Substitutions in an antibody Fv designed against a death-on-curing protein

The site on this death-on-curing protein from Actinomycetes poses a mixed chemical problem. Its helices expose small aliphatic and large aromatic side chains, while acidic residues lie along its edges and loops. A binder has to cover the nonpolar surface and also accommodate the carboxylates, which are costly to remove from water. All structures and effects described here are computed, and none rests on a binding measurement.

Target sequence: MTEYLDRDDVLVAGAAGVGVEFRVADYGLLDAAVARPQATAFGVDAYPDLFTKAAALLQFLVRNHALVDGNKRTAWAAAWTFLYLNGVELDPDVDVDDAENFINSVVTEGDSQLSELAPELRAFSSE

Starting Fv: VH: QVQLVQSGAEVKKPGASVKVSCKASGYTHGLYHINWVRQATGQGLEWMGGMLVKKGRTGYAQKFQGRVTMTTNTAISTAYMELSSLRSEDTAVYYCVRELYLPFGGIFYGDEVPWGQGTLVTVSS VL: QSVLTQPPSASGTPGQRVTISCSGSSSNIRLVGLSWYQQLPGTAPKLLIYSGSNRPSGVPDRFSGSKSGTSASLAIGGLQSEDEADYYCAAVESSLNPKIVFGGGTRLTVL

Structure prediction before any mutation:
Amino acid sequence: MTEYLDRDDVLVAGAAGVGVEFRVADYGLLDAAVARPQATAFGVDAYPDLFTKAAALLQFLVRNHALVDGNKRTAWAAAWTFLYLNGVELDPDVDVDDAENFINSVVTEGDSQLSELAPELRAFSSE
Amino acid sequence: QVQLVQSGAEVKKPGASVKVSCKASGYTHGLYHINWVRQATGQGLEWMGGMLVKKGRTGYAQKFQGRVTMTTNTAISTAYMELSSLRSEDTAVYYCVRELYLPFGGIFYGDEVPWGQGTLVTVSS
Amino acid sequence: QSVLTQPPSASGTPGQRVTISCSGSSSNIRLVGLSWYQQLPGTAPKLLIYSGSNRPSGVPDRFSGSKSGTSASLAIGGLQSEDEADYYCAAVESSLNPKIVFGGGTRLTVL
């Protein structure tokens, strides 16, 4: 059964990555991000697999500016915290520059589909 | 600052069980593990196992599999380690350790890794 | 036994620089989450270095860590008498619940 993050999980992840500059700009958007992996459409799971759920969370946080600053770092941390809770490990040898380039592409590529983002996100896993 | 306060020293006979408690003095948010590490007199540190508290998911060192049980009571912010079928070689100081999961740049721990004060367990006949 | 190898002892005089090594002995140990702990006599271990080279707040900058491949090093510059302690490296094996492995420990004597 899939385990989901709550608001506090995302706040802790964001605060750890951003530091003293961490501030929430819009709690409504933050809560919407937190809820997004659980979304349903017509009574079915809108994001049926773990990496699509993680990508949905990540994309929302990157693009919707729930935070004053650190939306990209928080998005990365939240996605991988969600995946870890569900048994997926980040590659311990992850290249920080590759991760940064991936996150920047999510900001700048306006029509990115979750079907494209999910496999890219999976590529950072240790599996 | 989170502090971990452990239960007091215990003296046990071979074959008995011991249950050590570890109470956190602060509210901890986020995804974290409570690990148990022991140290026999004059010896090194030995990881026994850990628990991902949010899920109750445990992992035990092979050496202790079948003898150790780790549990929590989140209502009172307390973790427990129970070791059964005690032997004289189980005489050690037992520590609890909290670690946050933080997936930044290959970092799996934050810079705050509080340890409990340790609990001496003596197993003698 | 530990899969992380440390020298059992090290020594130095006040003001010197001392290094303590930590080597992986298993092909699957890449020193992930490499950390260093100081244990003063009669006390619980205390984190000195995390993720190879980072110092927590409150740890003096004369403590430094480095990591290359399966080897890591803790350096203590400007050695002081209070640095006399046992030092442990630790790493995490890749798993769903991190499996921590400790080095055998190094007893540092300040002469």

Numbering is sequential along each chain. Binder residues are labelled heavy or light, and all others belong to the target. Initially, the three heavy-chain CDRs surround the helix bearing Thr81, Tyr84 and Leu85, and the light chain meets the loop from Gly87 to Asp93. Each mutant is made from, and compared with, the best design so far, called the incumbent.

Heavy K54N, in CDR-H2, is predicted to impair binding severely. Heavy Lys54 forms salt bridges with Asp6 and Asp9 and lies against Leu85, whereas the mutant cannot be placed on the target with confidence. Asparagine is shorter and neutral, so it probably lacks both the reach and the charge that suit this acidic patch. The starting design remains the incumbent.

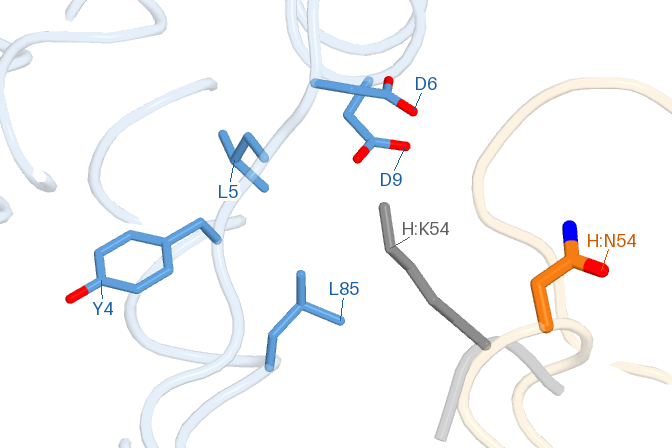
Heavy K54N near Asp6, Asp9 and Leu85, with the old side chain in gray, the new one in orange and target residues in blue. Throughout, dashed lines are the polar contacts of just the one model drawn; the text follows the consensus of the predictions, so the two can differ.

With light R30L, in CDR-L1, computed binding goes down. The arginine forms a salt bridge with Asp93. Leucine still touches that residue but offers its carboxylate only hydrocarbon, which plausibly accounts for the decline. Arginine stays.

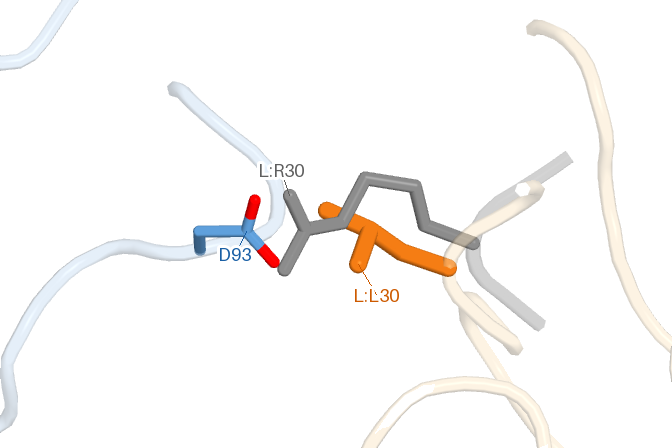
Light R30L beside Asp93.

The mutant heavy P103L + light S95D is less likely to bind, by the model. Heavy Pro103, in CDR-H3, rests on Ala77 and Trp80 and makes a backbone hydrogen bond to Trp76; in a shifted pose, the leucine meets Tyr84 instead. In CDR-L3, the backbone hydrogen bond from light Ser95 to Glu89 gives way to a marginal contact. Lost loop rigidity and repulsion between neighbouring acids are both possible causes, and neither substitution is kept.

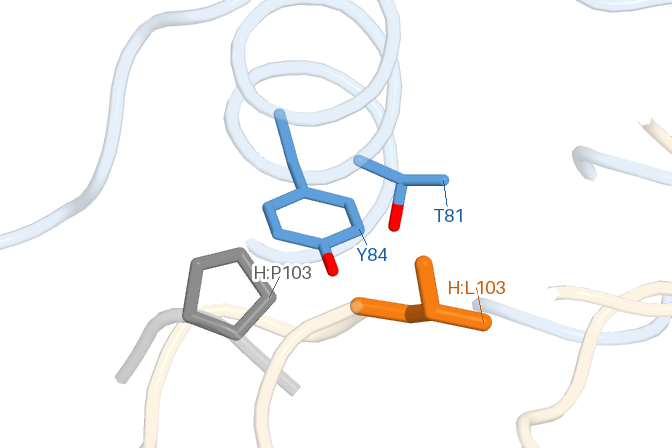
Heavy P103L near Thr81 and Tyr84, with the old binder laid onto the new pose.

Heavy Y101V is predicted to weaken binding. This CDR-H3 tyrosine spans Thr81 and Tyr84, while the smaller valine reaches only Tyr84. Heavy Leu31, Lys54 and Phe104 also give up some packing, suggesting that the ring helps seat the surrounding loops. Tyrosine is retained.

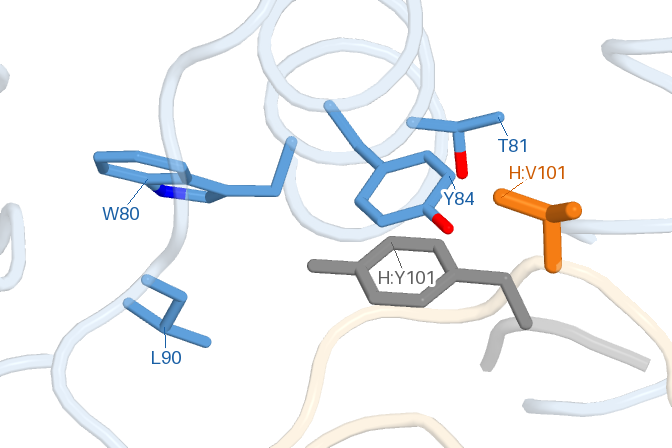
Heavy Y101V among Trp80, Thr81, Tyr84 and Leu90.

Heavy F104D + G106F, both in CDR-H3, is predicted to improve binding. Heavy Phe104 lies on Ala16, Gly17 and Ala77; the aspartate keeps the Ala77 contact and hydrogen-bonds through its backbone to Trp76. Position 106 has no persistent target contact as either glycine or phenylalanine. The pose shifts, bringing heavy His29 onto Asp9 and Val12 and moving heavy Tyr101 off Thr81, which heavy Pro103 now covers along with Tyr84. The gain may come from this reseating and cannot be assigned to either substitution alone. The pair is carried forward as the incumbent.

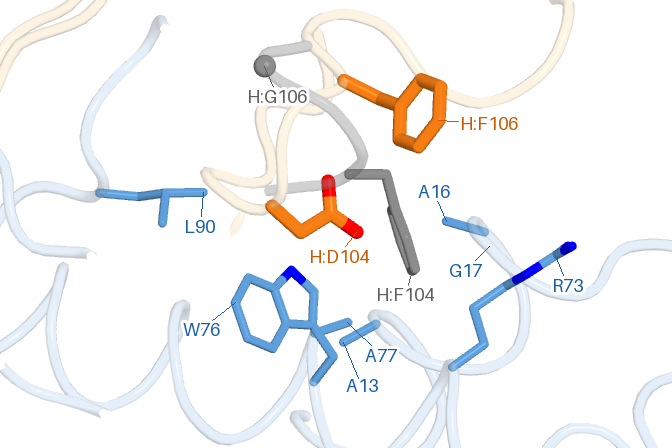
Heavy F104D + G106F with Ala16, Gly17, Arg73, Trp76 and Ala77.

Computed binding falls steeply for heavy P103F + light S94K. In the incumbent, heavy Pro103 sits against Thr81 and Tyr84, and light Ser94 of CDR-L3 touches Pro92. The mutant yields no reliable complex. Both new side chains are much larger and could crowd the interface, but their effects are not separable, and both are discarded.

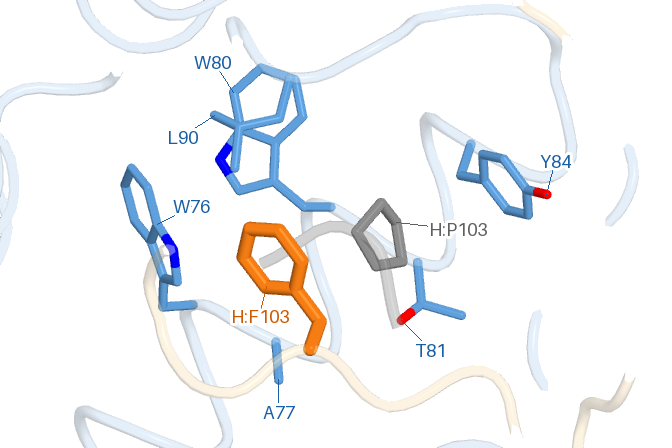
Heavy P103F near Trp80, Thr81 and Tyr84, with the mutant laid onto the earlier design's pose.

Heavy L31F + L100V is predicted to diminish binding greatly. Heavy Leu31, in CDR-H1, bridges two helices by touching Asp9, Val12, Thr81 and Leu85. Phenylalanine keeps Thr81 and Leu85, adds Tyr84 and makes a backbone hydrogen bond to Asp9, but leaves Val12. Heavy position 100, in CDR-H3, contacts Val12 as either leucine or valine, while heavy His29 loses its hold on Asp9 and Val12. A poorer fit along that helix may be responsible, and both leucines remain.

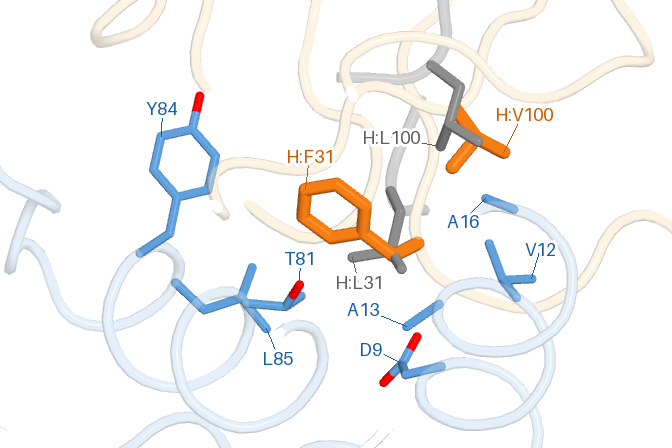
Heavy L31F + L100V with Asp9, Val12, Thr81, Tyr84 and Leu85.

Heavy D104A makes the Fv far less likely to bind, by the model. The backbone hydrogen bond to Trp76 survives, but the contact with Ala77 disappears and heavy Pro103 leaves Thr81. These modest changes do not fully explain so large an effect. The aspartate, which is kept, may help shape CDR-H3.

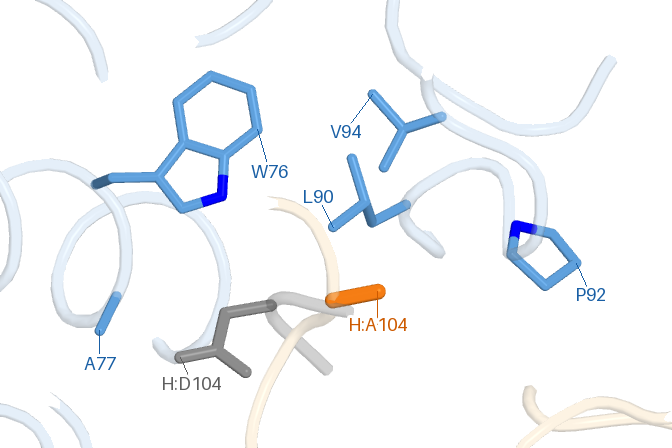
Heavy D104A beside Trp76 and Ala77.

Light L96R, in CDR-L3, is predicted to weaken binding markedly. The leucine fits against Gly87 and Val88, and its backbone hydrogen-bonds to Tyr84. Arginine loses these interactions and touches Glu89 without forming a salt bridge. A nearby acid apparently does not compensate for the lost fit at the end of the helix, and the incumbent stands.

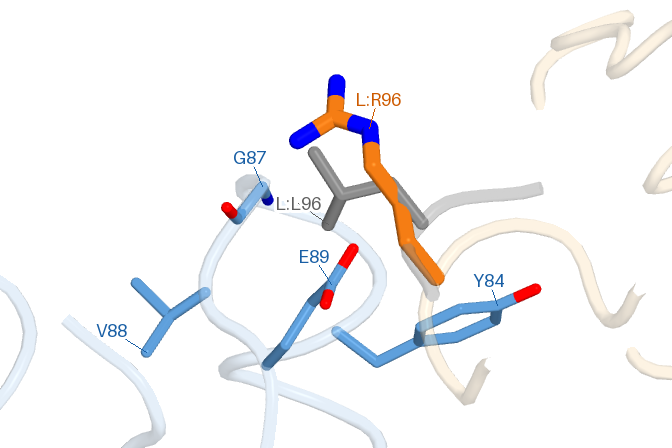
Light L96R with Tyr84, Gly87, Val88 and Glu89.

For heavy K54N + D104M, computed binding goes down sharply. The substitutions remove a lysine now paired with Glu3 and Asp9 and the aspartate that sits by Trp76 and Ala77, and no dependable pose results. Since K54N alone had a similar effect in the starting design, little can be inferred about methionine. Neither is adopted.

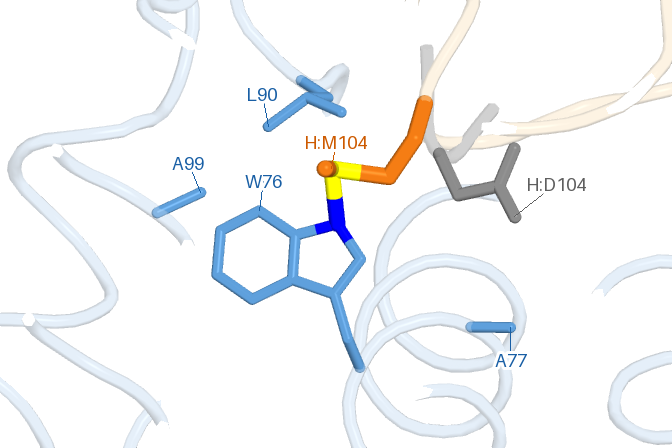
Heavy D104M near Trp76, Ala77 and Leu90.

A large loss of binding is predicted for heavy L100Y + light R30G. The incumbent has heavy Leu100 on Val12 and light Arg30 paired with Asp93, but the model finds no convincing placement for the mutant. Tyrosine may be too bulky, and glycine cannot make the salt bridge. Either could contribute, and the pair is dropped.

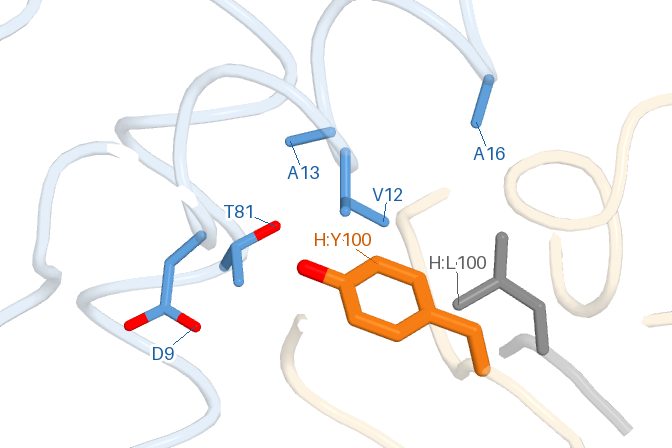
Heavy L100Y among Asp9, Val12, Ala13, Ala16 and Thr81.

Heavy L100N is predicted to impair binding heavily. Asparagine is close to leucine in size but would present a polar amide where leucine meets Val12, and the pose becomes uncertain. This suggests a need for nonpolar character, and leucine stays.

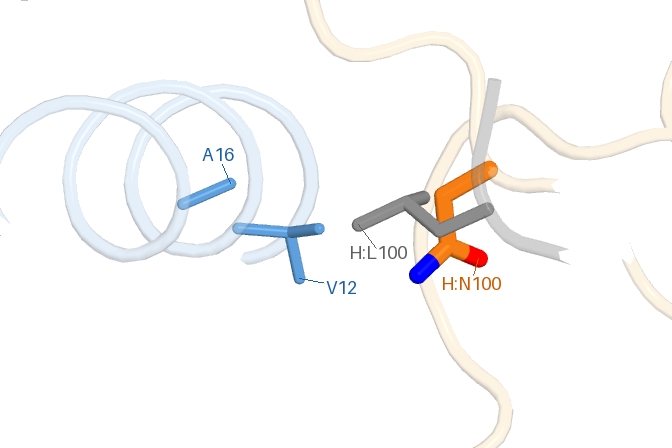
Heavy L100N near Val12 and Ala16.

The heavy L100S mutant is much less likely to bind, by the model, and also lacks a trustworthy pose. Serine is both smaller and more polar than leucine, so it probably leaves Val12 poorly covered. The incumbent is unchanged.

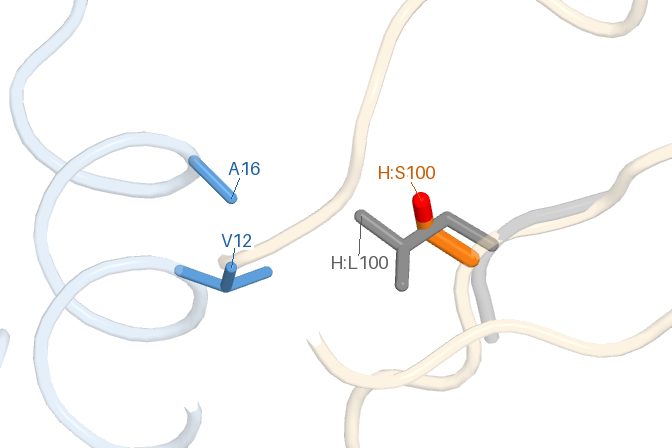
Heavy L100S near Val12 and Ala16.

Heavy K55V, in CDR-H2, is predicted to strengthen binding. The lysine touches Leu85 and hydrogen-bonds to its backbone. Valine gives up that bond but contacts both Leu85 and Glu3. Heavy Leu52 also reaches Leu85, and heavy Lys54 releases Glu3 while packing against Asp9. Better nonpolar enclosure of Leu85 seems to outweigh the lost polar interactions, and this mutant becomes the incumbent.

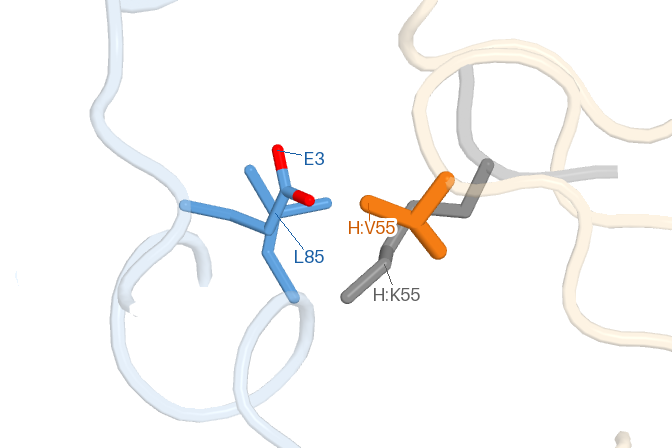
Heavy K55V beside Glu3 and Leu85.

With heavy I107G + light S95G, computed binding goes up. Heavy position 107, in CDR-H3, has no lasting target contact before or after. Light Gly95 preserves the backbone hydrogen bond to Glu89 and adds one to Tyr84. Meanwhile, heavy Leu102 gains contact with Ala16, and light Arg30 switches its salt bridge from Asp93 to Glu89. Glycine's conformational freedom may let either loop settle more closely, though neither substitution is tested alone. Both are carried forward.

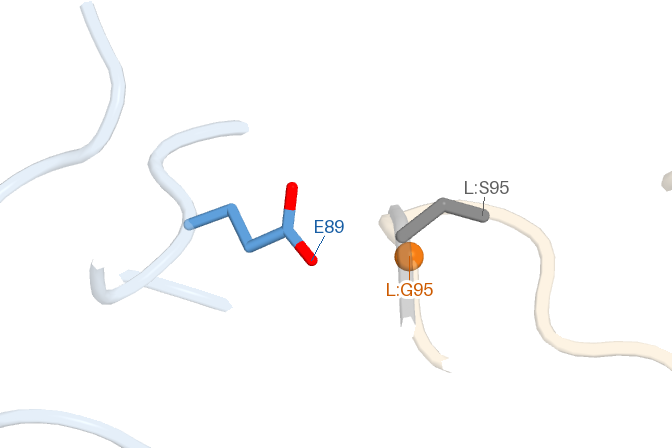
Light S95G beside Glu89.

The best design overall combines heavy K55V + F104D + G106F + I107G with light S95G. It is far more likely to bind than the starting Fv, by the model, and its interface is predicted with confidence. In this complex, heavy Phe106 reaches Arg73 and Val96.

Final Fv: VH: QVQLVQSGAEVKKPGASVKVSCKASGYTHGLYHINWVRQATGQGLEWMGGMLVKVGRTGYAQKFQGRVTMTTNTAISTAYMELSSLRSEDTAVYYCVRELYLPDGFGFYGDEVPWGQGTLVTVSS VL: QSVLTQPPSASGTPGQRVTISCSGSSSNIRLVGLSWYQQLPGTAPKLLIYSGSNRPSGVPDRFSGSKSGTSASLAIGGLQSEDEADYYCAAVESGLNPKIVFGGGTRLTVL

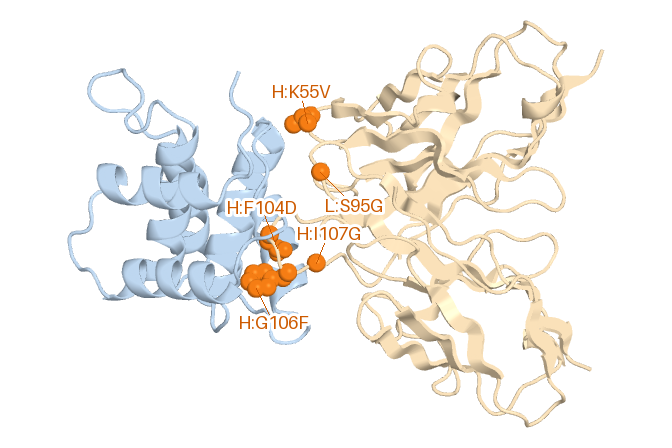
The final complex, with the target in pale blue, the binder in pale orange and side chains that differ from the start as orange spheres.

The predictions favor a binder that covers Val12, Thr81, Tyr84 and Leu85 with well-fitted hydrophobic side chains: leucine at heavy 100, valine at heavy 55, tyrosine at heavy 101 and, on the less direct evidence of paired substitutions, leucine at heavy 31 and proline at heavy 103. Positive charge is favored where it pairs with an acid, as heavy Lys54 does with Asp9 and light Arg30 with Asp93 or Glu89. Heavy 104 prefers aspartate to alanine beside Trp76 and Ala77. CDR-L3 is best served by leucine at light 96 and a backbone able to hydrogen-bond to Tyr84 and Glu89, as it does with glycine at light 95. The model argues against polar residues at heavy 100, arginine at light 96, removal of the charge at heavy 54 or light 30 and, more tentatively, added bulk at heavy 31, 100 or 103.